# Tuning an antibody Fv against a Clostridium DUF3006 domain-containing protein

The target is a DUF3006 domain-containing protein from Clostridium, or possibly one domain of it: MIILNEIVKHDIFGLGIITEVQDHRITVKFEDEIEIKIFLYPEAFEKYLIAANPEIESYVLDELRIKKEQMQLELEEKERESDELKEKIEKISNVKKKRVTKSRKK

The starting antibody Fv is: VH: EVQLVQSGRGLVRPGGSLRLSCAASGFTSNTLYMSWVRQGPGMGLEWVSTIRLIGGRTYYVDSVKGRFTISRDNSKDTLFLHMTSLRAEDTAVYYCAKLPTGGPSDRDSDSWGQGTLVTVSS VL: DIVMTQSPSTLSASVGDRVTITCRASQSIFLFLAWYQQKPGKAPKLLMYKASSLHTGVPSRFSGSGSGTEFTLTISSLQTDDFATYYCQKDYFGPITFGPGTKVEIK

The predicted pose of the binder on its target:
Amino acid sequence: MIILNEIVKHDIFGLGIITEVQDHRITVKFEDEIEIKIFLYPEAFEKYLIAANPEIESYVLDELRIKKEQMQLELEEKERESDELKEKIEKISNVKKKRVTKSRKK
Amino acid sequence: EVQLVQSGRGLVRPGGSLRLSCAASGFTSNTLYMSWVRQGPGMGLEWVSTIRLIGGRTYYVDSVKGRFTISRDNSKDTLFLHMTSLRAEDTAVYYCAKLPTGGPSDRDSDSWGQGTLVTVSS
Amino acid sequence: DIVMTQSPSTLSASVGDRVTITCRASQSIFLFLAWYQQKPGKAPKLLMYKASSLHTGVPSRFSGSGSGTEFTLTISSLQTDDFATYYCQKDYFGPITFGPGTKVEIK
């Protein structure tokens, strides 16, 4: 789906046109603004931008949903890996405590 | 296929409050918007409110702004319309709806609840 | 805000007639218009989306045309099942807006 030249709306800046699309960013020229504005893509569509064309709106929100789901899965994996590491460190620490206790009794 | 089941009817005095509910089932993961549409006695359809499911952005017709709140229960796929400061002109059948938004084929369909009659009368 | 209007408000017709209903928007909505049919006591149902795309299961006697500010719904040969009220609805930016409706009645 090509989003270049699509019309968007911002609550503060009003109506604008996407004039450049790169990687994770879009450039928007708003009617009443001299300066162009740069937004994260697709994240800006969560709270800041609405696309006029419902086909584009559906496309960008679907991309946003997918990106958010992927980021959540990656966060959950990192937390699981961290918890597993903490458990292993705790087991090692408990083994060292038992060795120290045995040595003192001798 | 989205299925929408609404709450029963409500009779409320002017100035009162009422909360409508709409339980969704089926394939709601592809649904981007949910709406409330009302129809007064002998009147046409009037859009009332929409919620954009990702991000939770909400929209209201001017006549209900500050009085009505659309929301959903993230855990149960249930849509709500919380209505306060009700007026006689709010008397209508209220539909919850999934309306087409254009774009990919899953968004070219509609689903409507059965309607909930709200009567605001002394 | 974009205001939607419909004409005529009421239309009397006989089975077999060609029926045309017009919807107008106060500003361009490009192709982003839907048509709904509603019978008394029932929820509306989608007929057309994106001005001219026929919804699944809708008879081919229904067709839509137009873009920008003027749109038409046409029933090529009216059937008894088609006596109903028809609403247009914009699907372009922000708030959804319905037209006031066109009631198609038996002549």

The site combines a strand surface (I7 to K9, L15 and L49 to A51), the A52–N53 loop, and a helical stretch from P54 to E69. Loop residue D11 and helical residues F45 to Y48 complete it. Binder residues are labelled heavy or light, and unlabelled ones belong to the target. Numbering is sequential along each chain and follows no antibody scheme.

Nothing here is assayed: structures and effects on binding are all model predictions.

## Trial 1: heavy I to E at position 54, light D to R at 91 and F to Y at 93

These replacements score below the starting design, which stays the running best. Originally, heavy I54 in CDR-H2 rests against L61, L64 and R65. In CDR-L3, light D91 meets P54, while light F93 covers the strand surface around L15 and I50. The variant cannot be placed reliably, so it is only an inference that these greasy patches resist added polarity.

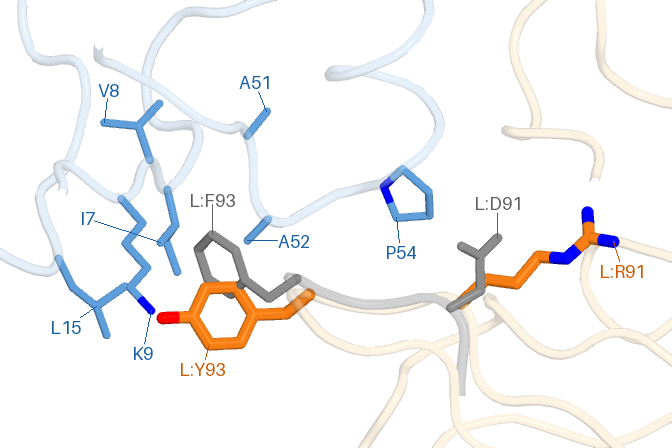
Light F to Y at 93 and D to R at 91 near L15, A52 and P54, with old side chains gray, new ones orange and target residues blue. Each close-up shows one of several predicted models, with close polar atoms joined by dashes; the text counts only contacts that most of the models share.

## Trial 2: heavy R to K at position 57 and G to S at 102

Predicted binding is improved, and both replacements carry forward. In CDR-H2, heavy K57 keeps arginine's salt bridge to D11 and contact with I50, but loses its hydrogen bond to the K47 backbone. In CDR-H3, heavy S102 settles against P54, which glycine only grazes. That packing may help, though neither replacement is tested alone.

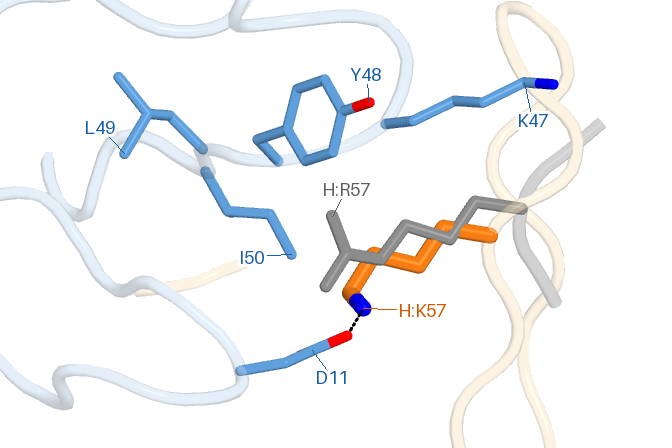
Heavy R to K at 57 beside D11, K47 and I50.

## Trial 3: heavy S to T at position 105, light D to L at 91

This pair is computed to be favorable and gives the new running best. Heavy T105 in CDR-H3 loses serine's faint contact with S58, and light L91 touches P54 less than aspartate does, so their own contacts do not explain the gain. The effect may be indirect: heavy I54 now reaches K68, and heavy K57 hydrogen-bonds to the K47 backbone.

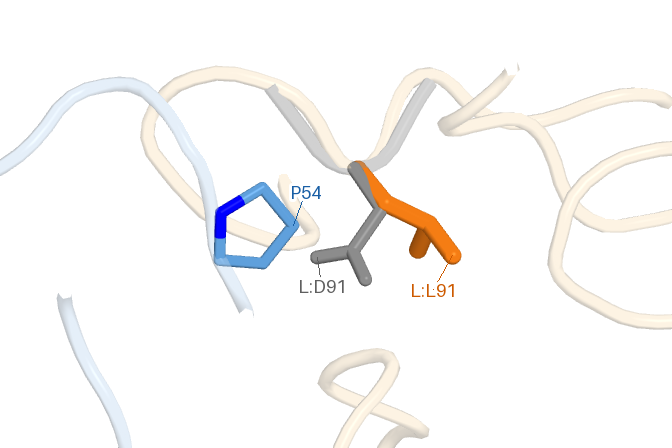
Light D to L at 91 next to P54.

## Trial 4: light L to M at position 91 and Y to R at 92

The variant scores far below the running best and has no dependable pose. Light L91 only brushes P54, whereas light Y92 lies against A52 and N53. Trading that ring for a flexible, charged side chain is a plausible cause, although methionine may contribute.

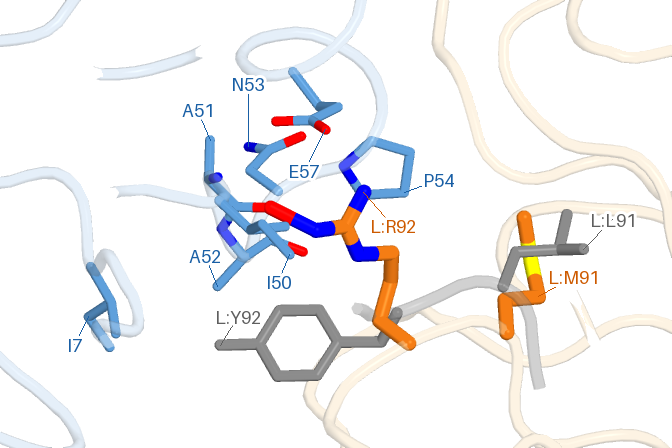
Light Y to R at 92 and L to M at 91 around A52, N53 and P54.

## Trial 5: heavy L to I at position 32, light F to L at 93

Predicted binding is reduced, so neither replacement is kept. Heavy I32 in CDR-H1 meets S58 and L61 just as leucine does. Light L93 retains K9, L15, A52 and the main-chain hydrogen bond that phenylalanine now makes with A52, but gives up I50 and A51. Leucine is probably too small to span this patch.

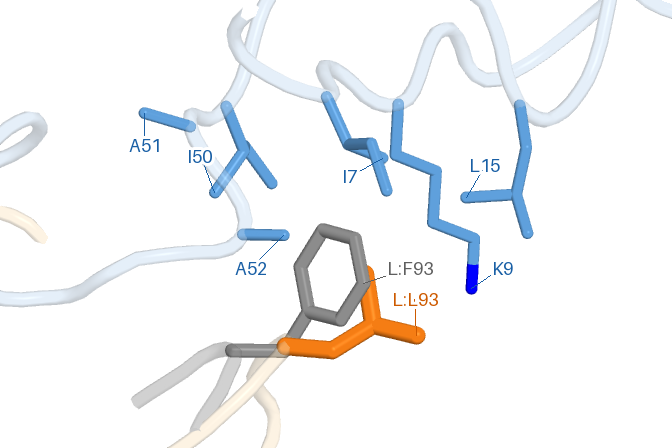
Light F to L at 93 among K9, L15, I50 and A52.

## Trial 6: heavy I to L at position 54, light K to L at 50

Together these are predicted to diminish binding sharply, and are dropped. Heavy L54 holds L61 and L64 but loses R65 and K68, suggesting that branching matters along this helix. In CDR-L2, light L50 only skims E55, where lysine forms a salt bridge. Either loss could account for the decline.

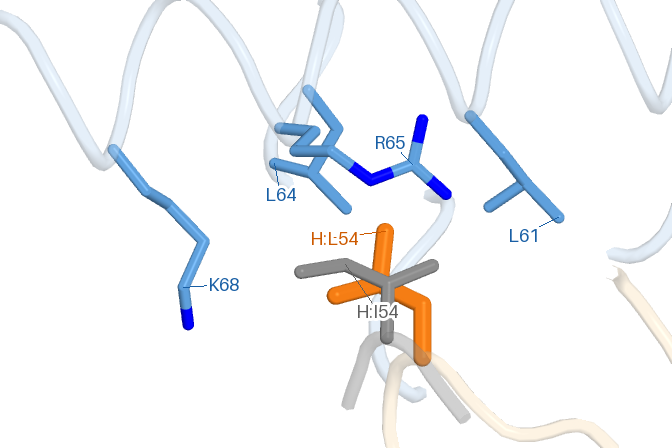
Heavy I to L at 54 beside L61, L64, R65 and K68.

## Trial 7: heavy L to M at position 32 and Y to S at 33

This CDR-H1 pair is computed to be strongly unfavorable. In the running best, heavy L32 contacts S58 and L61, and heavy Y33 both leans on E57 and hydrogen-bonds to it. Serine's hydroxyl likely falls short of E57, but the variant's placement is too uncertain to confirm that.

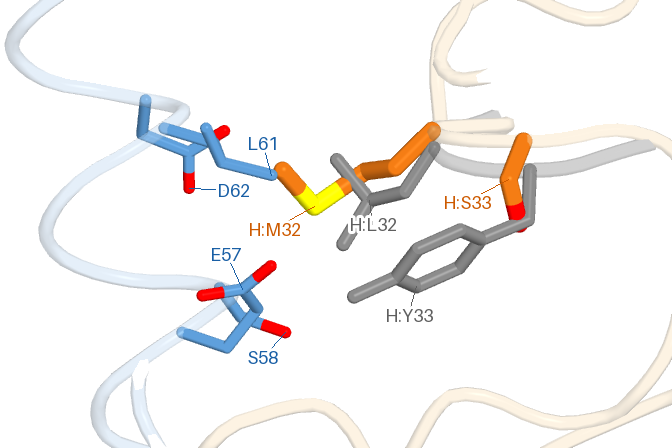
Heavy L to M at 32 and Y to S at 33, overlaid on the earlier pose near E57, S58 and L61.

## Trial 8: heavy S to G at position 102, light L to W at 91

The result scores below the running best. Light W91 presses on P54 more than leucine does, while heavy G102 largely lets go of it. The heavy I54 contact with K68 and the heavy K57 bond to the K47 backbone both vanish, so a local gain may come at a cost elsewhere.

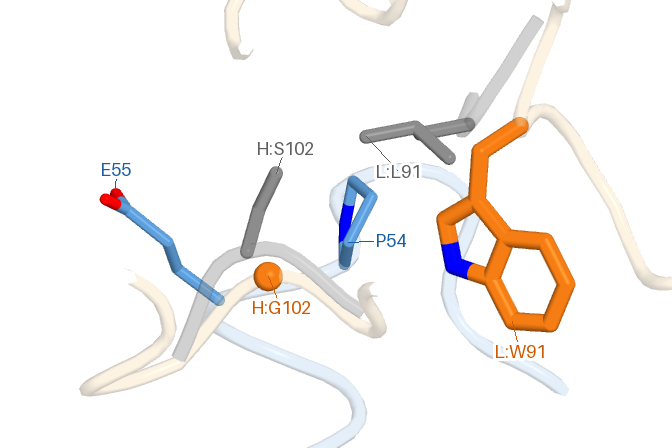
Light L to W at 91 and heavy S to G at 102 beside P54 and E55.

## Trial 9: heavy Y to L at position 33, light S to T at 53 and F to G at 93

Predicted binding is greatly reduced, and no trustworthy pose emerges. Light S53 in CDR-L2 has no stable contact to lose. However, leucine cannot reproduce the heavy Y33 hydrogen bond to E57, and glycine removes the light F93 ring from the strands. Those two losses are the likelier causes.

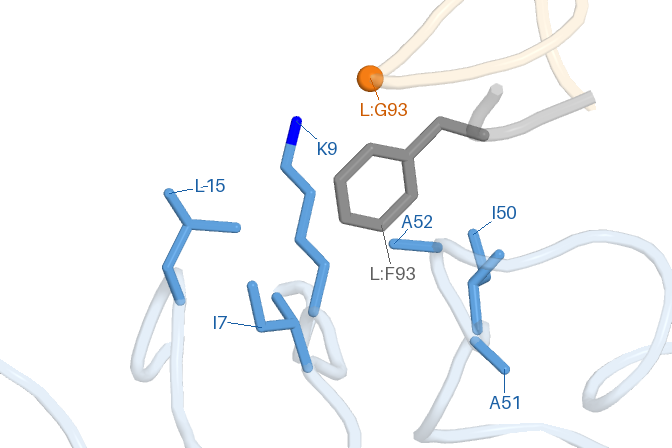
Light F to G at 93, overlaid on the earlier pose near L15, I50 and A52.

## Trial 10: heavy Y to W at position 33 and Y to R at 59

This combination scores far below the running best, with its binding geometry unresolved. Tryptophan is aromatic but lacks the hydroxyl that heavy Y33 offers E57. Arginine puts a charge where heavy Y59, in CDR-H2, rests on hydrophobic I50. Both are plausible mismatches.

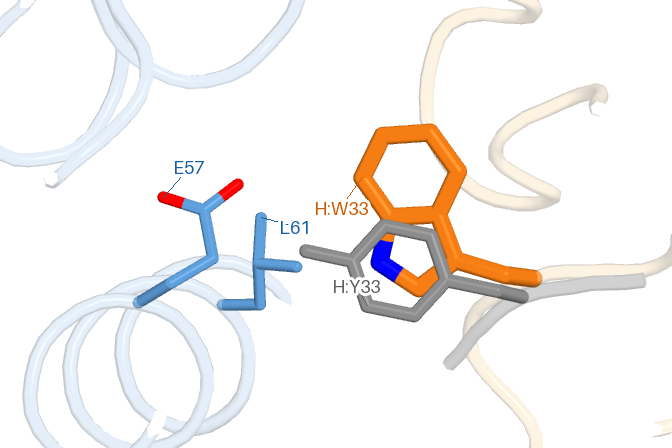
Heavy Y to W at 33 near E57 and L61.

## Trial 11: heavy Y to M at position 59, light F to M at 32

The two methionines are computed to be highly unfavorable. Heavy M59 still meets I50, while light M32 in CDR-L1 keeps N53 and P54 but loses E55. Elsewhere, heavy S102 picks up E55 and heavy I54 loses K68. Flexible chains may fit these surfaces less well than flat rings.

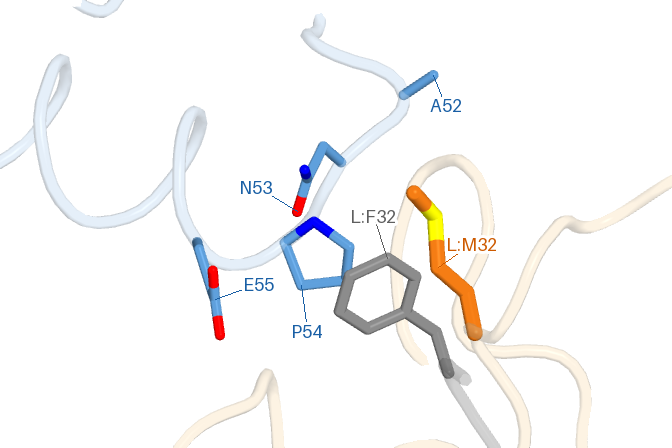
Light F to M at 32 beside N53, P54 and E55.

## Trial 12: heavy G to E at position 55, light Y to F at 92

These replacements are predicted to diminish binding greatly. Heavy G55 in CDR-H2 sits just within reach of E46, so glutamate could bring repulsion or strain the loop. Light F92 lacks the hydroxyl of the tyrosine that lies along A52 and N53. Without a reliable pose, the cause stays open.

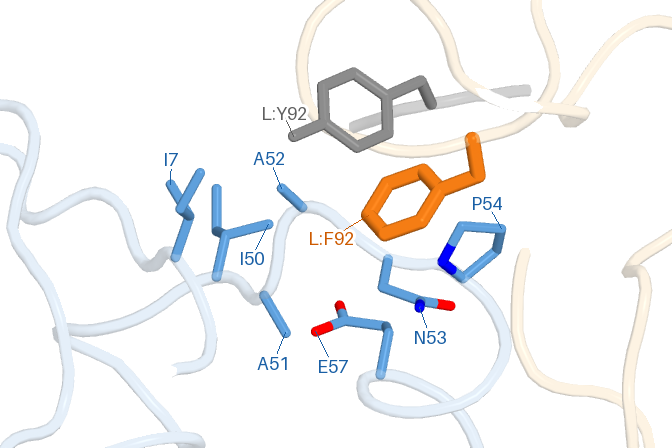
Light Y to F at 92, overlaid on the earlier pose near A52, N53 and P54.

## Trial 13: heavy S to G at position 102, light Y to F at 92

Predicted binding is sharply reduced. Heavy G102 loosens the contact with P54, and light F92 keeps A52 but loses N53. Every variant lacking light Y92 fares badly, which suggests that its hydroxyl matters, although each carries another replacement too.

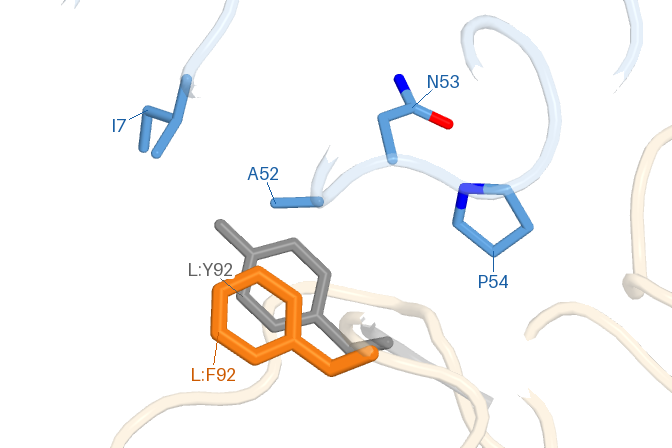
Light Y to F at 92 with I7, A52, N53 and P54.

## Trial 14: heavy Y to I at position 33 and G to A at 55

The pair scores far below the running best and cannot be positioned with confidence. Isoleucine has no way to make the heavy Y33 side-chain hydrogen bond to E57. Alanine adds only a methyl near E46, but could still disturb a loop shape that depends on glycine.

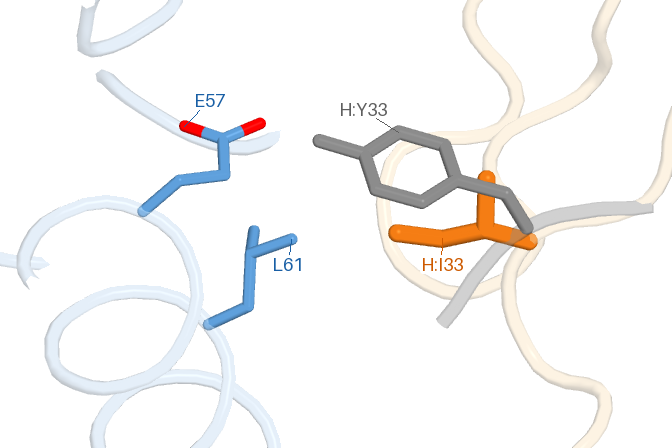
Heavy Y to I at 33, overlaid on the earlier pose near E57 and L61.

## Trial 15: heavy L to Y at position 32, K to R at 57 and S to G at 102

This set is predicted to boost binding and becomes the running best. Where leucine contacts S58 and L61, heavy Y32 lies along L61, D62 and R65. It hydrogen-bonds to the L61 and D62 backbones and to the D62 and R65 side chains.

The other replacements restore starting residues. Heavy R57 keeps the D11 salt bridge but loses K47 and I50, and heavy G102 only grazes P54 and E55. Nearby, heavy P104 gains contact with S58. Tyrosine's ring and hydroxyl seem well suited to this partly greasy, partly charged helix, but its contribution is not isolated.

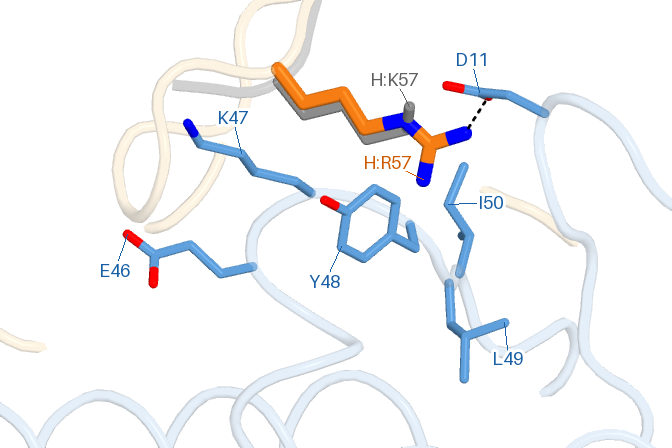
Heavy K to R at 57 near D11, K47 and I50.

## Trial 16: heavy G to N at position 55, light F to L at 32

Against the new running best, this is computed to be very unfavorable. Asparagine adds bulk near E46, and leucine removes the light F32 ring that spans N53, P54 and E55. Either might spoil the fit, but there is no credible pose to check.

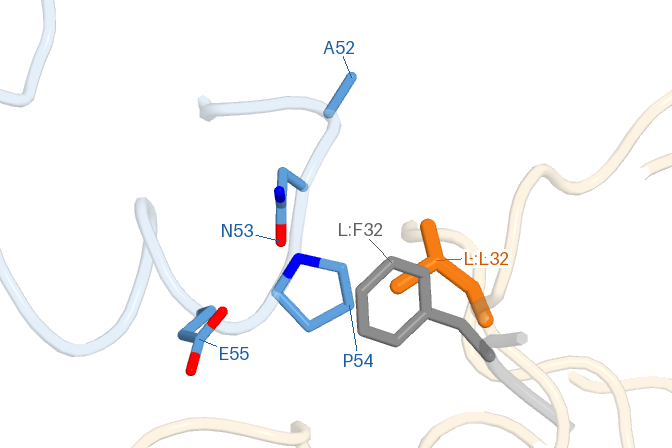
Light F to L at 32 near N53, P54 and E55.

## Trial 17: heavy T to D at position 101, light F to M at 32

Predicted binding is greatly reduced. Heavy D101 in CDR-H3 brushes P54 and S58 as threonine does, though its charge may be unwelcome beside an acidic helix. Light M32 keeps P54 but loses N53 and E55. Heavy I54 also loses K68, and heavy P104 loses S58.

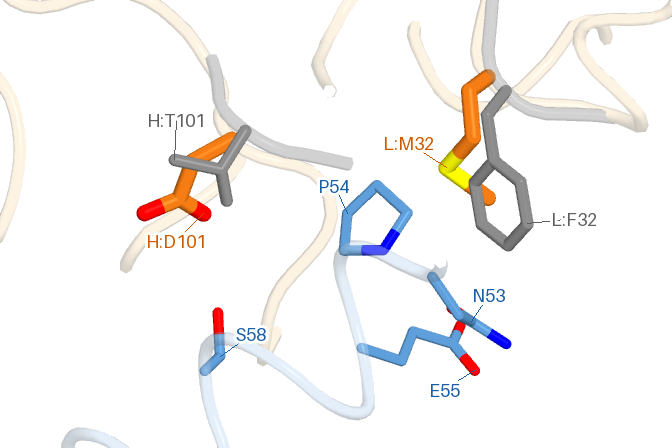
Light F to M at 32 and heavy T to D at 101 around N53, P54, E55 and S58.

## The overall best design

The best design comes from trial 15: VH: EVQLVQSGRGLVRPGGSLRLSCAASGFTSNTYYMSWVRQGPGMGLEWVSTIRLIGGRTYYVDSVKGRFTISRDNSKDTLFLHMTSLRAEDTAVYYCAKLPTGGPTDRDSDSWGQGTLVTVSS VL: DIVMTQSPSTLSASVGDRVTITCRASQSIFLFLAWYQQKPGKAPKLLMYKASSLHTGVPSRFSGSGSGTEFTLTISSLQTDDFATYYCQKLYFGPITFGPGTKVEIK

It scores far above the start, and its predicted interface is moderately confident. The net replacements are heavy L to Y at position 32, heavy S to T at position 105 and light D to L at position 91. Its modelled interface also includes a hydrogen bond from the heavy S29 backbone to R65 and a salt bridge from heavy R107 to D62.

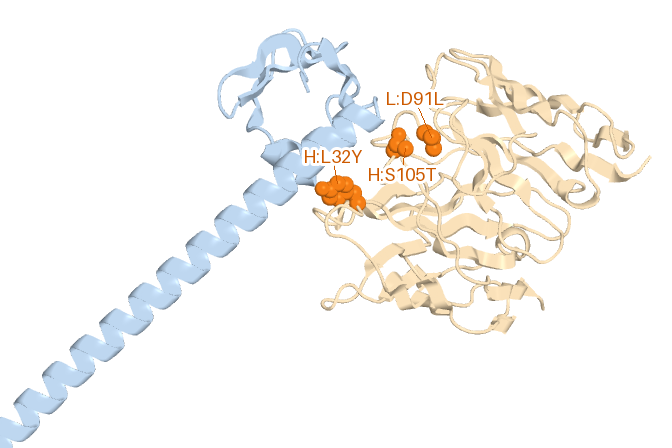
The whole final complex, with the target pale blue, the binder pale orange and side chains that differ from the start as orange spheres.

## What this target wants from a binder

Every trial combines replacements, so preferences at single positions are inferred. On the light chain, the predictions favor aromatic coverage: light F93 on the strands, light Y92 at A52 and N53, and light F32 across N53 to E55. Light K50 supplies a positive partner for E55.

On the heavy chain, they favor rings that can hydrogen-bond to the helix, with heavy Y32 at D62 and R65 and heavy Y33 at E57. Branched heavy I54 fits along L61 and L64, heavy Y59 covers I50, and either lysine or arginine at heavy 57 pairs with D11. Heavy R52, never varied, links E57 with the F45 and L49 backbones.

The predictions argue against shrinking or swapping those rings, removing the hydroxyls of heavy Y33 or light Y92, neutralizing light K50, or adding a side chain at heavy G55. Even replacements that look conservative, such as I to L or Y to F, deserve caution at this site.